Mutating a nanobody against a PIN domain nuclease

The target is a PIN domain nuclease from Planctomycetales: MGAVKLLLDTCAFLWLATEPKRLSKAVTEALDDVTNERWLSDVTLWEISLKHSIGKLPLPEPPRDWIPKQTAFFDLQPLHIDAQAIFQSAELPNVHRDPFDRLLAAQAIGGAFRFLTIDEAFDDLGVDRLW

The starting binder is this nanobody, numbered sequentially along its chain: QVQLVESGGGLVQAGGSLRLSCAASGFTIRGLDAWWYRQAPGKEREWVAAIVELGPLIWYADSVKGRFTISRDNAKNTVYLQMNSLKPEDTAVYYCNVADSSDYFNIEEYWGQGTQVTVSA

This is the structural model for those sequences.
């Protein structure tokens, strides 16, 4: 089997960084496989930073300091937002309204990522979900 | 009528336990963020525990980690804070907060009136 590109959703990233025992066995094994690529979207950076800025997500440090430490420690590759993902996110089925989730799903589909999320609602958006 | 009501506070000796309840009426807590804050006299209000709807994710302030447990029962529309190994510095008025933060710029939130916790040496 060729290298698999893994994209973390926001919750999976937060659990990886804070409570890795909350990750499923399948997700843990996929992340531990050195042949797989581990990716973190700018969408997740945005969602964490925004939720922290409004006082609704406590972190040990500000996001600008905390997130880079986690990405370096876990060797996560950055996935930047492009216009194609933005357009595709608006074209997804209207079964999921959270704009962050829709943009992550668009990135996962467009980039042929295996999407690491516990949220079964993503199955209706056409992602290749792993949990 | 929309309301959060805290209960379960009181006087307890150091090392003791209390369980706080926060009952919601007039709206459902399912899918909302749930928080406990506390405020000691002369100090700013500080958060101590949270259930954040990003998974969900459960957070504790360092000062209470390992001693306090936040939980909720959606069927009873109630948020709980189990407080164990209480210390005199835990003395404060404890407030429940429930919030819909899915619209990050128009957060709808509800606060209780608070319940006093006093921990004697």
């Amino acid at each position: 089997m060729g290298a698999v590109k893994l994209l973390l959703d926001t919750c999976a990233f937060l659990w990886l960084a804070t409570e890795p025992k909350r990750l499923s066995k399948a997700v843990t094994e996929a992340l531990d496989d050195v042949t797989n690529e581990r990716w973190l979207s700018d969408v997740t950076l945005w969602e964490i930073s925004l939720k922290h800025s409004i006082g609704k997500l406590p972190l040990p440090e500000p996001p600008r300091d905390w997130i880079p430490k986690q990405t370096a420690f876990f060797d996560l590759q950055p996935l930047h937002i492009d216009a194609q993902a933005i357009f595709q996110s608006a074209e997804l089925p209207n079964v999921h309204r959270d704009p962050f989730d829709r943009l992550l799903a668009a990135q996962a589909i467009g980039g042929a990522f295996r999407f690491l999320t516990i949220d079964e609602a993503f199955d209706d958006l056409g992602v290749d979900r792993l949990w | 009528q929309v309301q959060l009501v805290e209960s379960g506070g009181g006087l307890v000796q150091a090392g003791g336990s209390l369980r706080l309840s926060c009952a919601a009426s007039g709206f459902t807590i399912r899918g909302l963020d749930a928080w406990w804050y506390r405020q000691a006299p002369g100090k700013e209000r500080e958060w101590v525990a949270a259930i954040v709807e990003l998974g969900p994710l459960i957070w504790y302030a360092d000062s209470v980690k390992g001693r306090f447990t936040i939980s909720r029962d959606n069927a009873k529309n109630t948020v709980y804070l189990q407080m164990n190994s209480l210390k005199p510095e835990d003395t404060a008025v404890y407030y429940c907060n429930v919030a819909d933060s899915s619209d990050y710029f128009n957060i709808e939130e509800y606060w209780g009136q608070g319940t006093q916790v006093t921990v004697s040496a």

All structures and binding effects here are model predictions, and experiments might show something different.

What's the predicted effect of D33Q with S101T on binding? Negative, and strongly so. In the starting binder, D33 forms a salt bridge with target K51, while S101 hydrogen-bonds to that lysine and rests against target K56. The mutant cannot be placed reliably on the target. Losing the negative charge beside K51 is a plausible cause, and the starting binder remains the parent sequence.

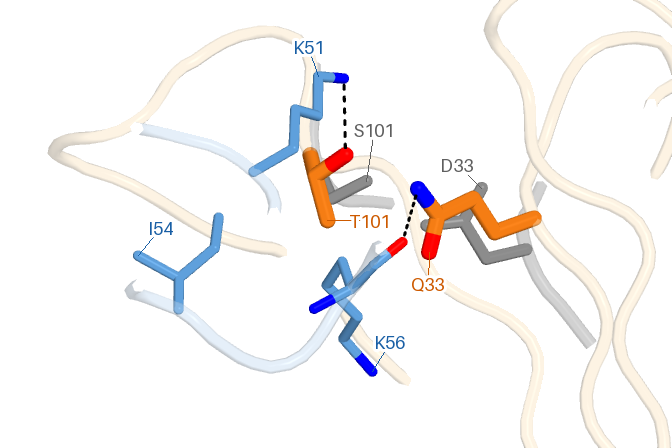
D33Q and S101T are shown near target K51, I54 and K56, with old side chains gray, new ones orange and target residues blue. Here and below, any dashes link polar atoms that lie close in one sampled model; the description keeps to bonds found in a majority of the models.

How's binding affected by S101T with Y104L? Positively, the model predicts. Binder T101 keeps the hydrogen bond to target K51 and adds packing against it. Binder L104 gives up the tyrosine's hydrogen bond to target E47 and its contact with I54, but still meets L50, K51 and F100, so nonpolar contact may suffice there. Both mutations enter the parent sequence, and the tolerance of threonine here points to D33Q as the earlier problem.

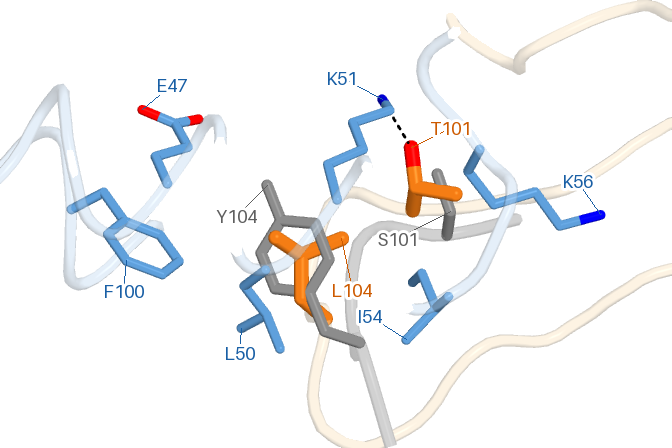
S101T and Y104L appear with target E47, L50, K51, I54, K56 and F100.

What do V52S and L57V do to the strength of the complex? They are predicted to weaken it greatly. In the parent, binder V52 lies against target K51, and binder L57 against target L14 and W15. The mutant has no dependable bound structure. Both mutations remove nonpolar surface, which may leave these target residues poorly covered.

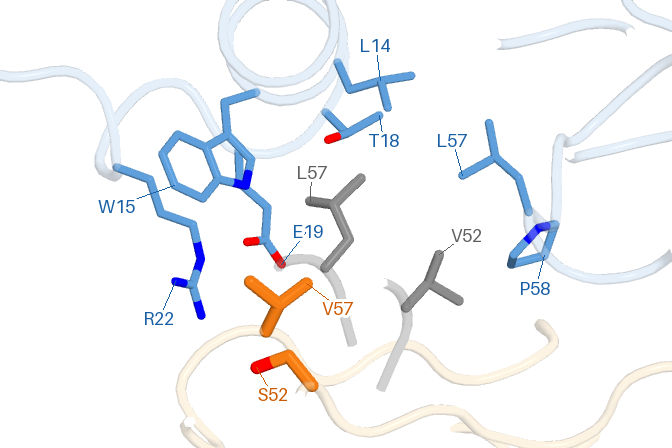
V52S and L57V are drawn with target residues including L14, W15 and T18.

Tighter or looser binding after S102Y? Much looser, by prediction. Binder S102, in the CDR3 loop, only grazes target D98, yet with tyrosine there the model finds no convincing fit. A large ring may crowd the target or disturb the loop, though so faint a contact does not explain the result.

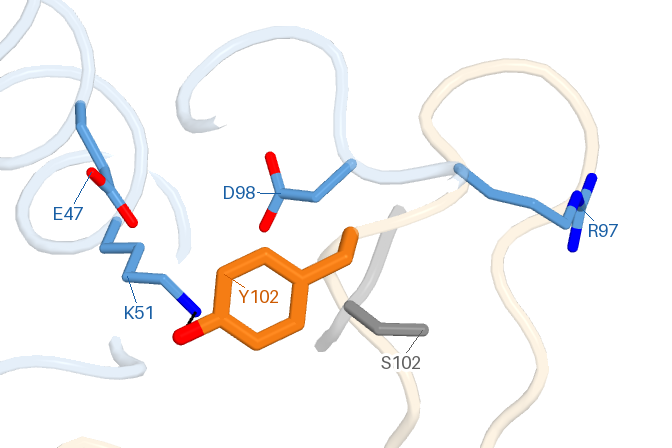
S102Y is shown beside target E47, K51, R97 and D98.

Is the mutant with G55D and N97Q expected to keep, gain or lose binding? Likely to lose a great deal. Binder G55 lightly touches target C11 and W15, and binder N97 brushes target K56. No trustworthy complex emerges for the mutant. Burying a charge beside nonpolar C11 and W15 could be costly, although the longer side chain at 97 may contribute.

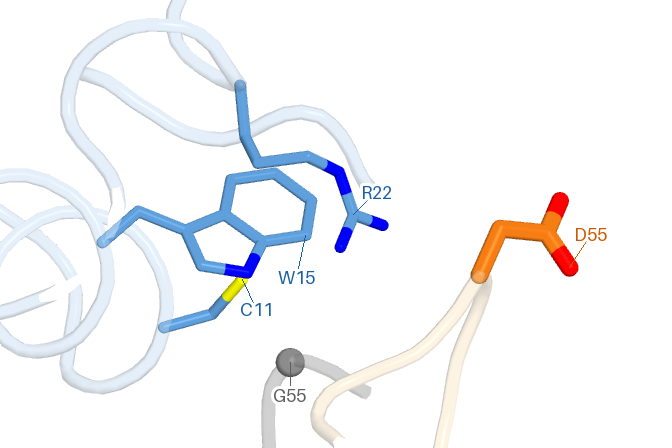
G55D is laid onto the parent's pose near target C11, W15 and R22.

What's the predicted effect of G55A with W59F on binding? Positive. Binder A55 nestles against target C11, L14 and W15, where glycine made little contact. Binder F59 retains the tryptophan's contacts with target L57 and P58 but loses target L59. The added methyl group may fill a small nonpolar hollow, though neither mutation is tested alone. Both join the parent sequence.

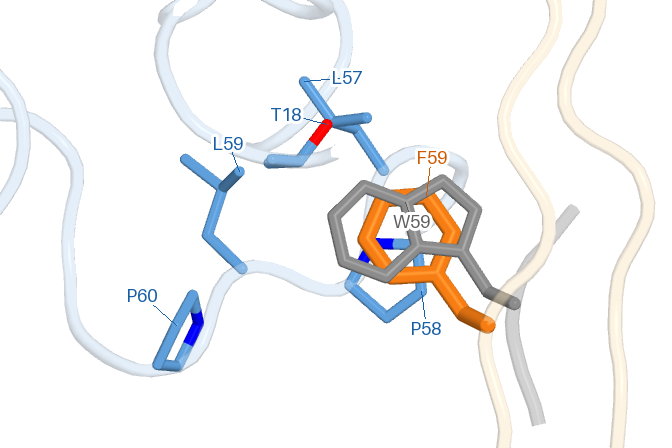
W59F appears with target T18, L57, P58, L59 and P60.

How's binding affected by W35F with L57Q? Very negatively, in the model. Binder W35 touches target K56 and P58, whereas F35 reaches only K56. Binder position 57 trades packing against target L14 for a hydrogen bond to T18. Binder L54 and P56 also lose contacts, while L104 and F105 gain contact with target F100. The gains apparently cannot repay the lost packing.

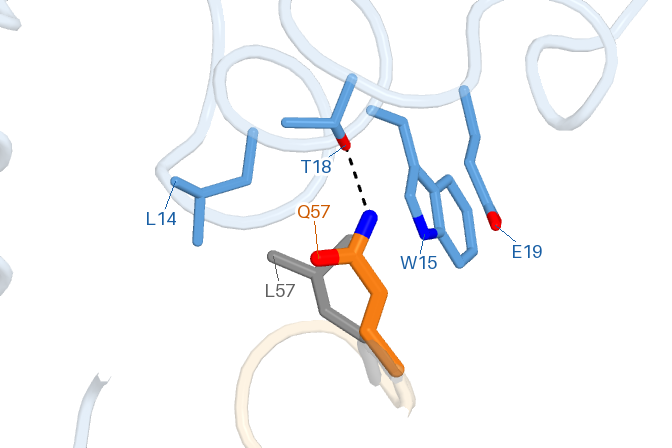
L57Q is drawn near target L14, W15, T18 and E19.

What does P56E do to the strength of the complex? Strengthens it, according to the prediction. Binder P56 makes a backbone hydrogen bond to target W15, while E56 makes one to target R22 and adds a salt bridge with that arginine. Binder L54 and T101 lose some packing, but the new charge pair seems to outweigh this. P56E, which earns the credit alone, is carried into the parent sequence.

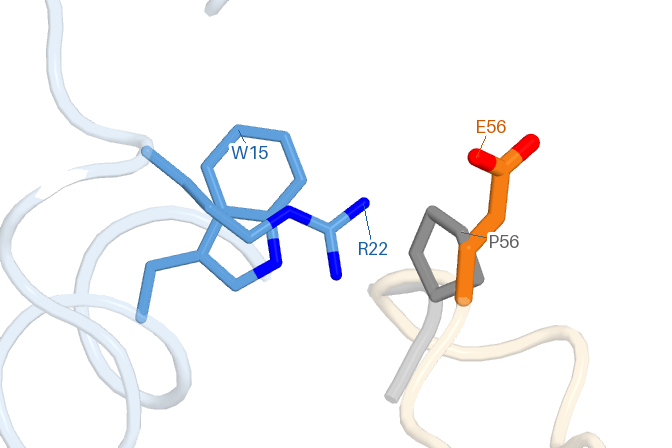
P56E is shown with target W15 and R22.

Tighter or looser binding after I107V? Neither, really, as modelled. Binder I107 leans on target I54, and valine, one carbon smaller, scarcely reaches it. That contact probably contributes little, and the parent sequence keeps I107.

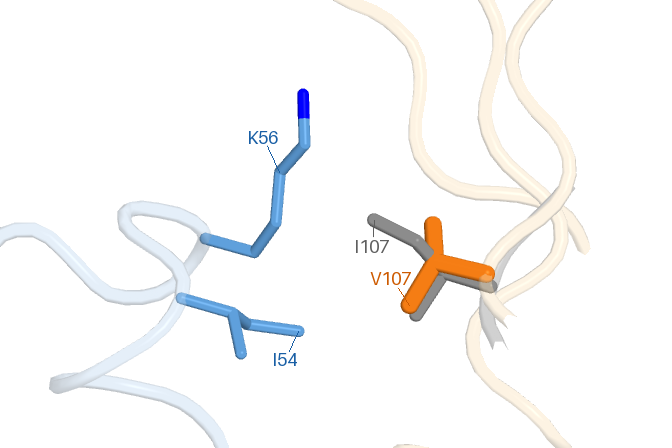
I107V appears beside target I54 and K56.

Is the mutant with L104D and F105L expected to keep, gain or lose binding? Likely to lose binding. Binder D104 still touches target L50 and K51 and forms a salt bridge with K51, but lets go of F100. Binder L105 loses the phenylalanine's contact with target L50. Although binder T101 gains a backbone hydrogen bond to target K51, binder D33 loses its salt bridge to that lysine. The mutant thus seems to swap one charge pair for another while shedding nonpolar contact.

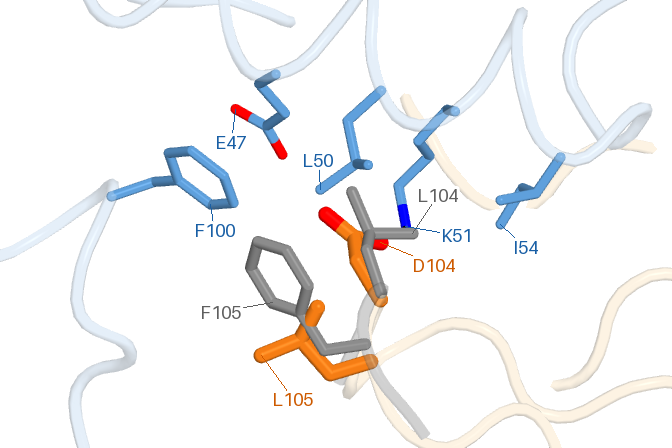
L104D and F105L are drawn with target E47, L50, K51, I54 and F100.

What's the predicted effect of L54D with F59Q on binding? Sharply negative. Binder L54 sits against target T10, L14 and K51, and binder F59 covers target L57 and P58. With both made polar, the model cannot settle on a bound arrangement. These largely nonpolar surfaces probably need hydrophobic partners, though the two effects cannot be separated.

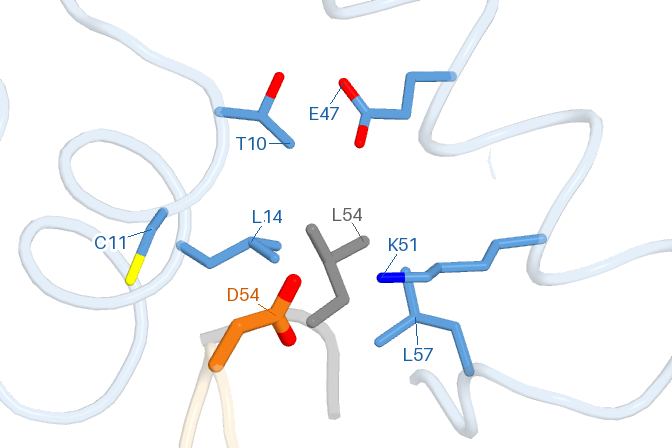
L54D is shown among target T10, C11, L14, E47, K51 and L57.

How's binding affected by L54Q with T101W? Very negatively, the model predicts. Binder Q54 leaves target T10, L14 and K51 and hydrogen-bonds to target D101. Binder W101 spreads over target L50, K51, I54 and K56 but lacks the threonine's hydrogen bond to K51. The nanobody shifts, pulling its A55 away from target C11, L14 and W15. Binder Y37 gains a hydrogen bond to target K56, and binder E53 pairs with target K51 but nears the like-charged E47. The new contacts appear to be a poor exchange for the original fit.

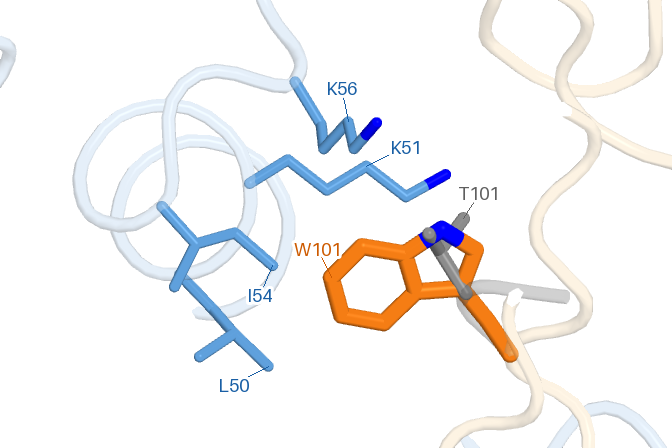
T101W appears near target L50, K51, I54 and K56, with the parent laid onto the mutant's pose.

What do V52Y and L104Y do to the strength of the complex? They are predicted to weaken it severely. Binder V52 and L104 both touch target K51, with L104 also meeting target L50 and F100, and the mutant's placement is uncertain. The starting binder accommodates Y104, so suspicion falls on Y52, whose ring may not fit where valine does.

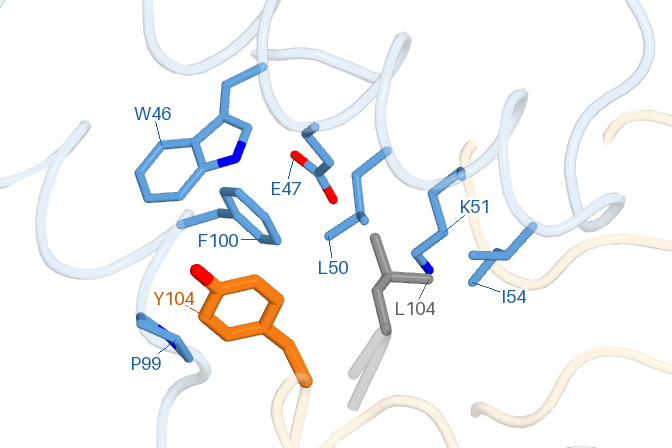
L104Y is drawn with target residues including E47, L50, K51 and F100.

Tighter or looser binding after A99I with L104I? Looser, by prediction. Binder I99 presses against target K56, which alanine only skims, and binder Y37 and T101 also gain contacts. However, binder I104 loses target K51 and F100, keeping only L50, and binder F105 comes away from target L50. Isoleucine branches closer to the backbone than leucine does, so shape may matter here as well as hydrophobicity.

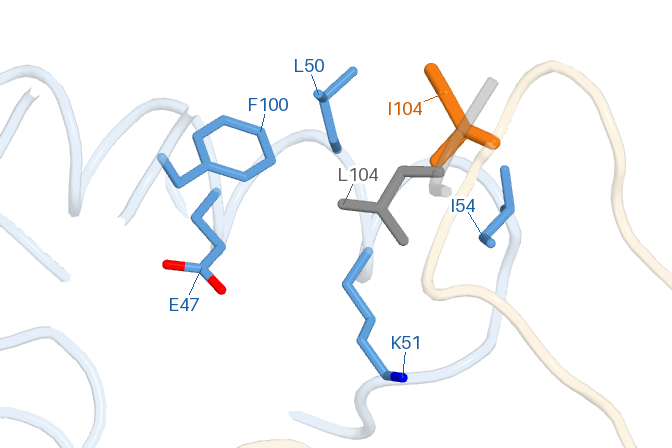
L104I is shown with target E47, L50, K51, I54 and F100.

Is the N97Y mutant expected to keep, gain or lose binding? Likely to lose binding. Either side chain hydrogen-bonds to target K56, so the cost seems to arise elsewhere. The salt bridges from binder D33 to target K51 and from binder E56 to target R22 disappear, as does the contact of binder F105 with target L50. Binder L54 picks up target E47 and I48, apparently too little to compensate.

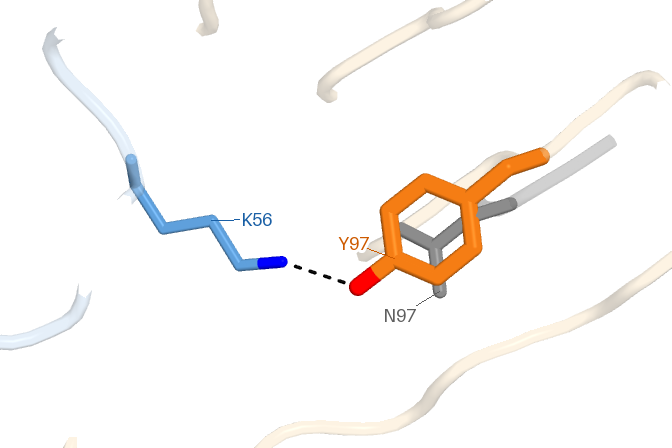
N97Y appears next to target K56.

The best design carries G55A, P56E, W59F, S101T and Y104L. It has a confidently modelled interface and is predicted to bind far better than the starting nanobody. Its sequence is: QVQLVESGGGLVQAGGSLRLSCAASGFTIRGLDAWWYRQAPGKEREWVAAIVELAELIFYADSVKGRFTISRDNAKNTVYLQMNSLKPEDTAVYYCNVADTSDLFNIEEYWGQGTQVTVSA

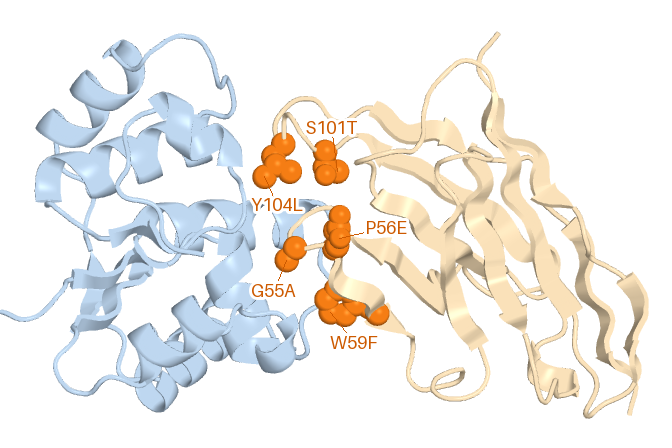
The final complex shows the target in pale blue, the binder in pale orange and the mutated side chains as orange spheres.

The predictions favor a binder that surrounds two target lysines with both polar and nonpolar partners. Target K51 takes a salt bridge from binder D33, a hydrogen bond from T101 and packing from V52, L54 and L104. Target K56 takes a salt bridge from binder E109, a hydrogen bond from N97 and packing from W35 and T101. A glutamate at binder position 56, paired with target R22, is the one gain traced to a single mutation.

They also favor nonpolar side chains of the right size. On the binder, that means alanine at 55 for target C11, L14 and W15, leucines at 54 and 57 for target L14, aromatic rings at 35, 47 and 59 around target P58, and leucine at 104 with phenylalanine at 105 for target L50.

The predictions disfavor tyrosine at binder positions 97 and 102. Less certainly, since the mutations come in pairs, they argue against removing the binder's charge at 33, placing large rings at 52 or 101, using isoleucine at 104, or putting polar side chains at 52, 54, 55, 57 or 59. A new hydrogen bond or salt bridge is not enough in itself, and needs weighing against the contacts it displaces.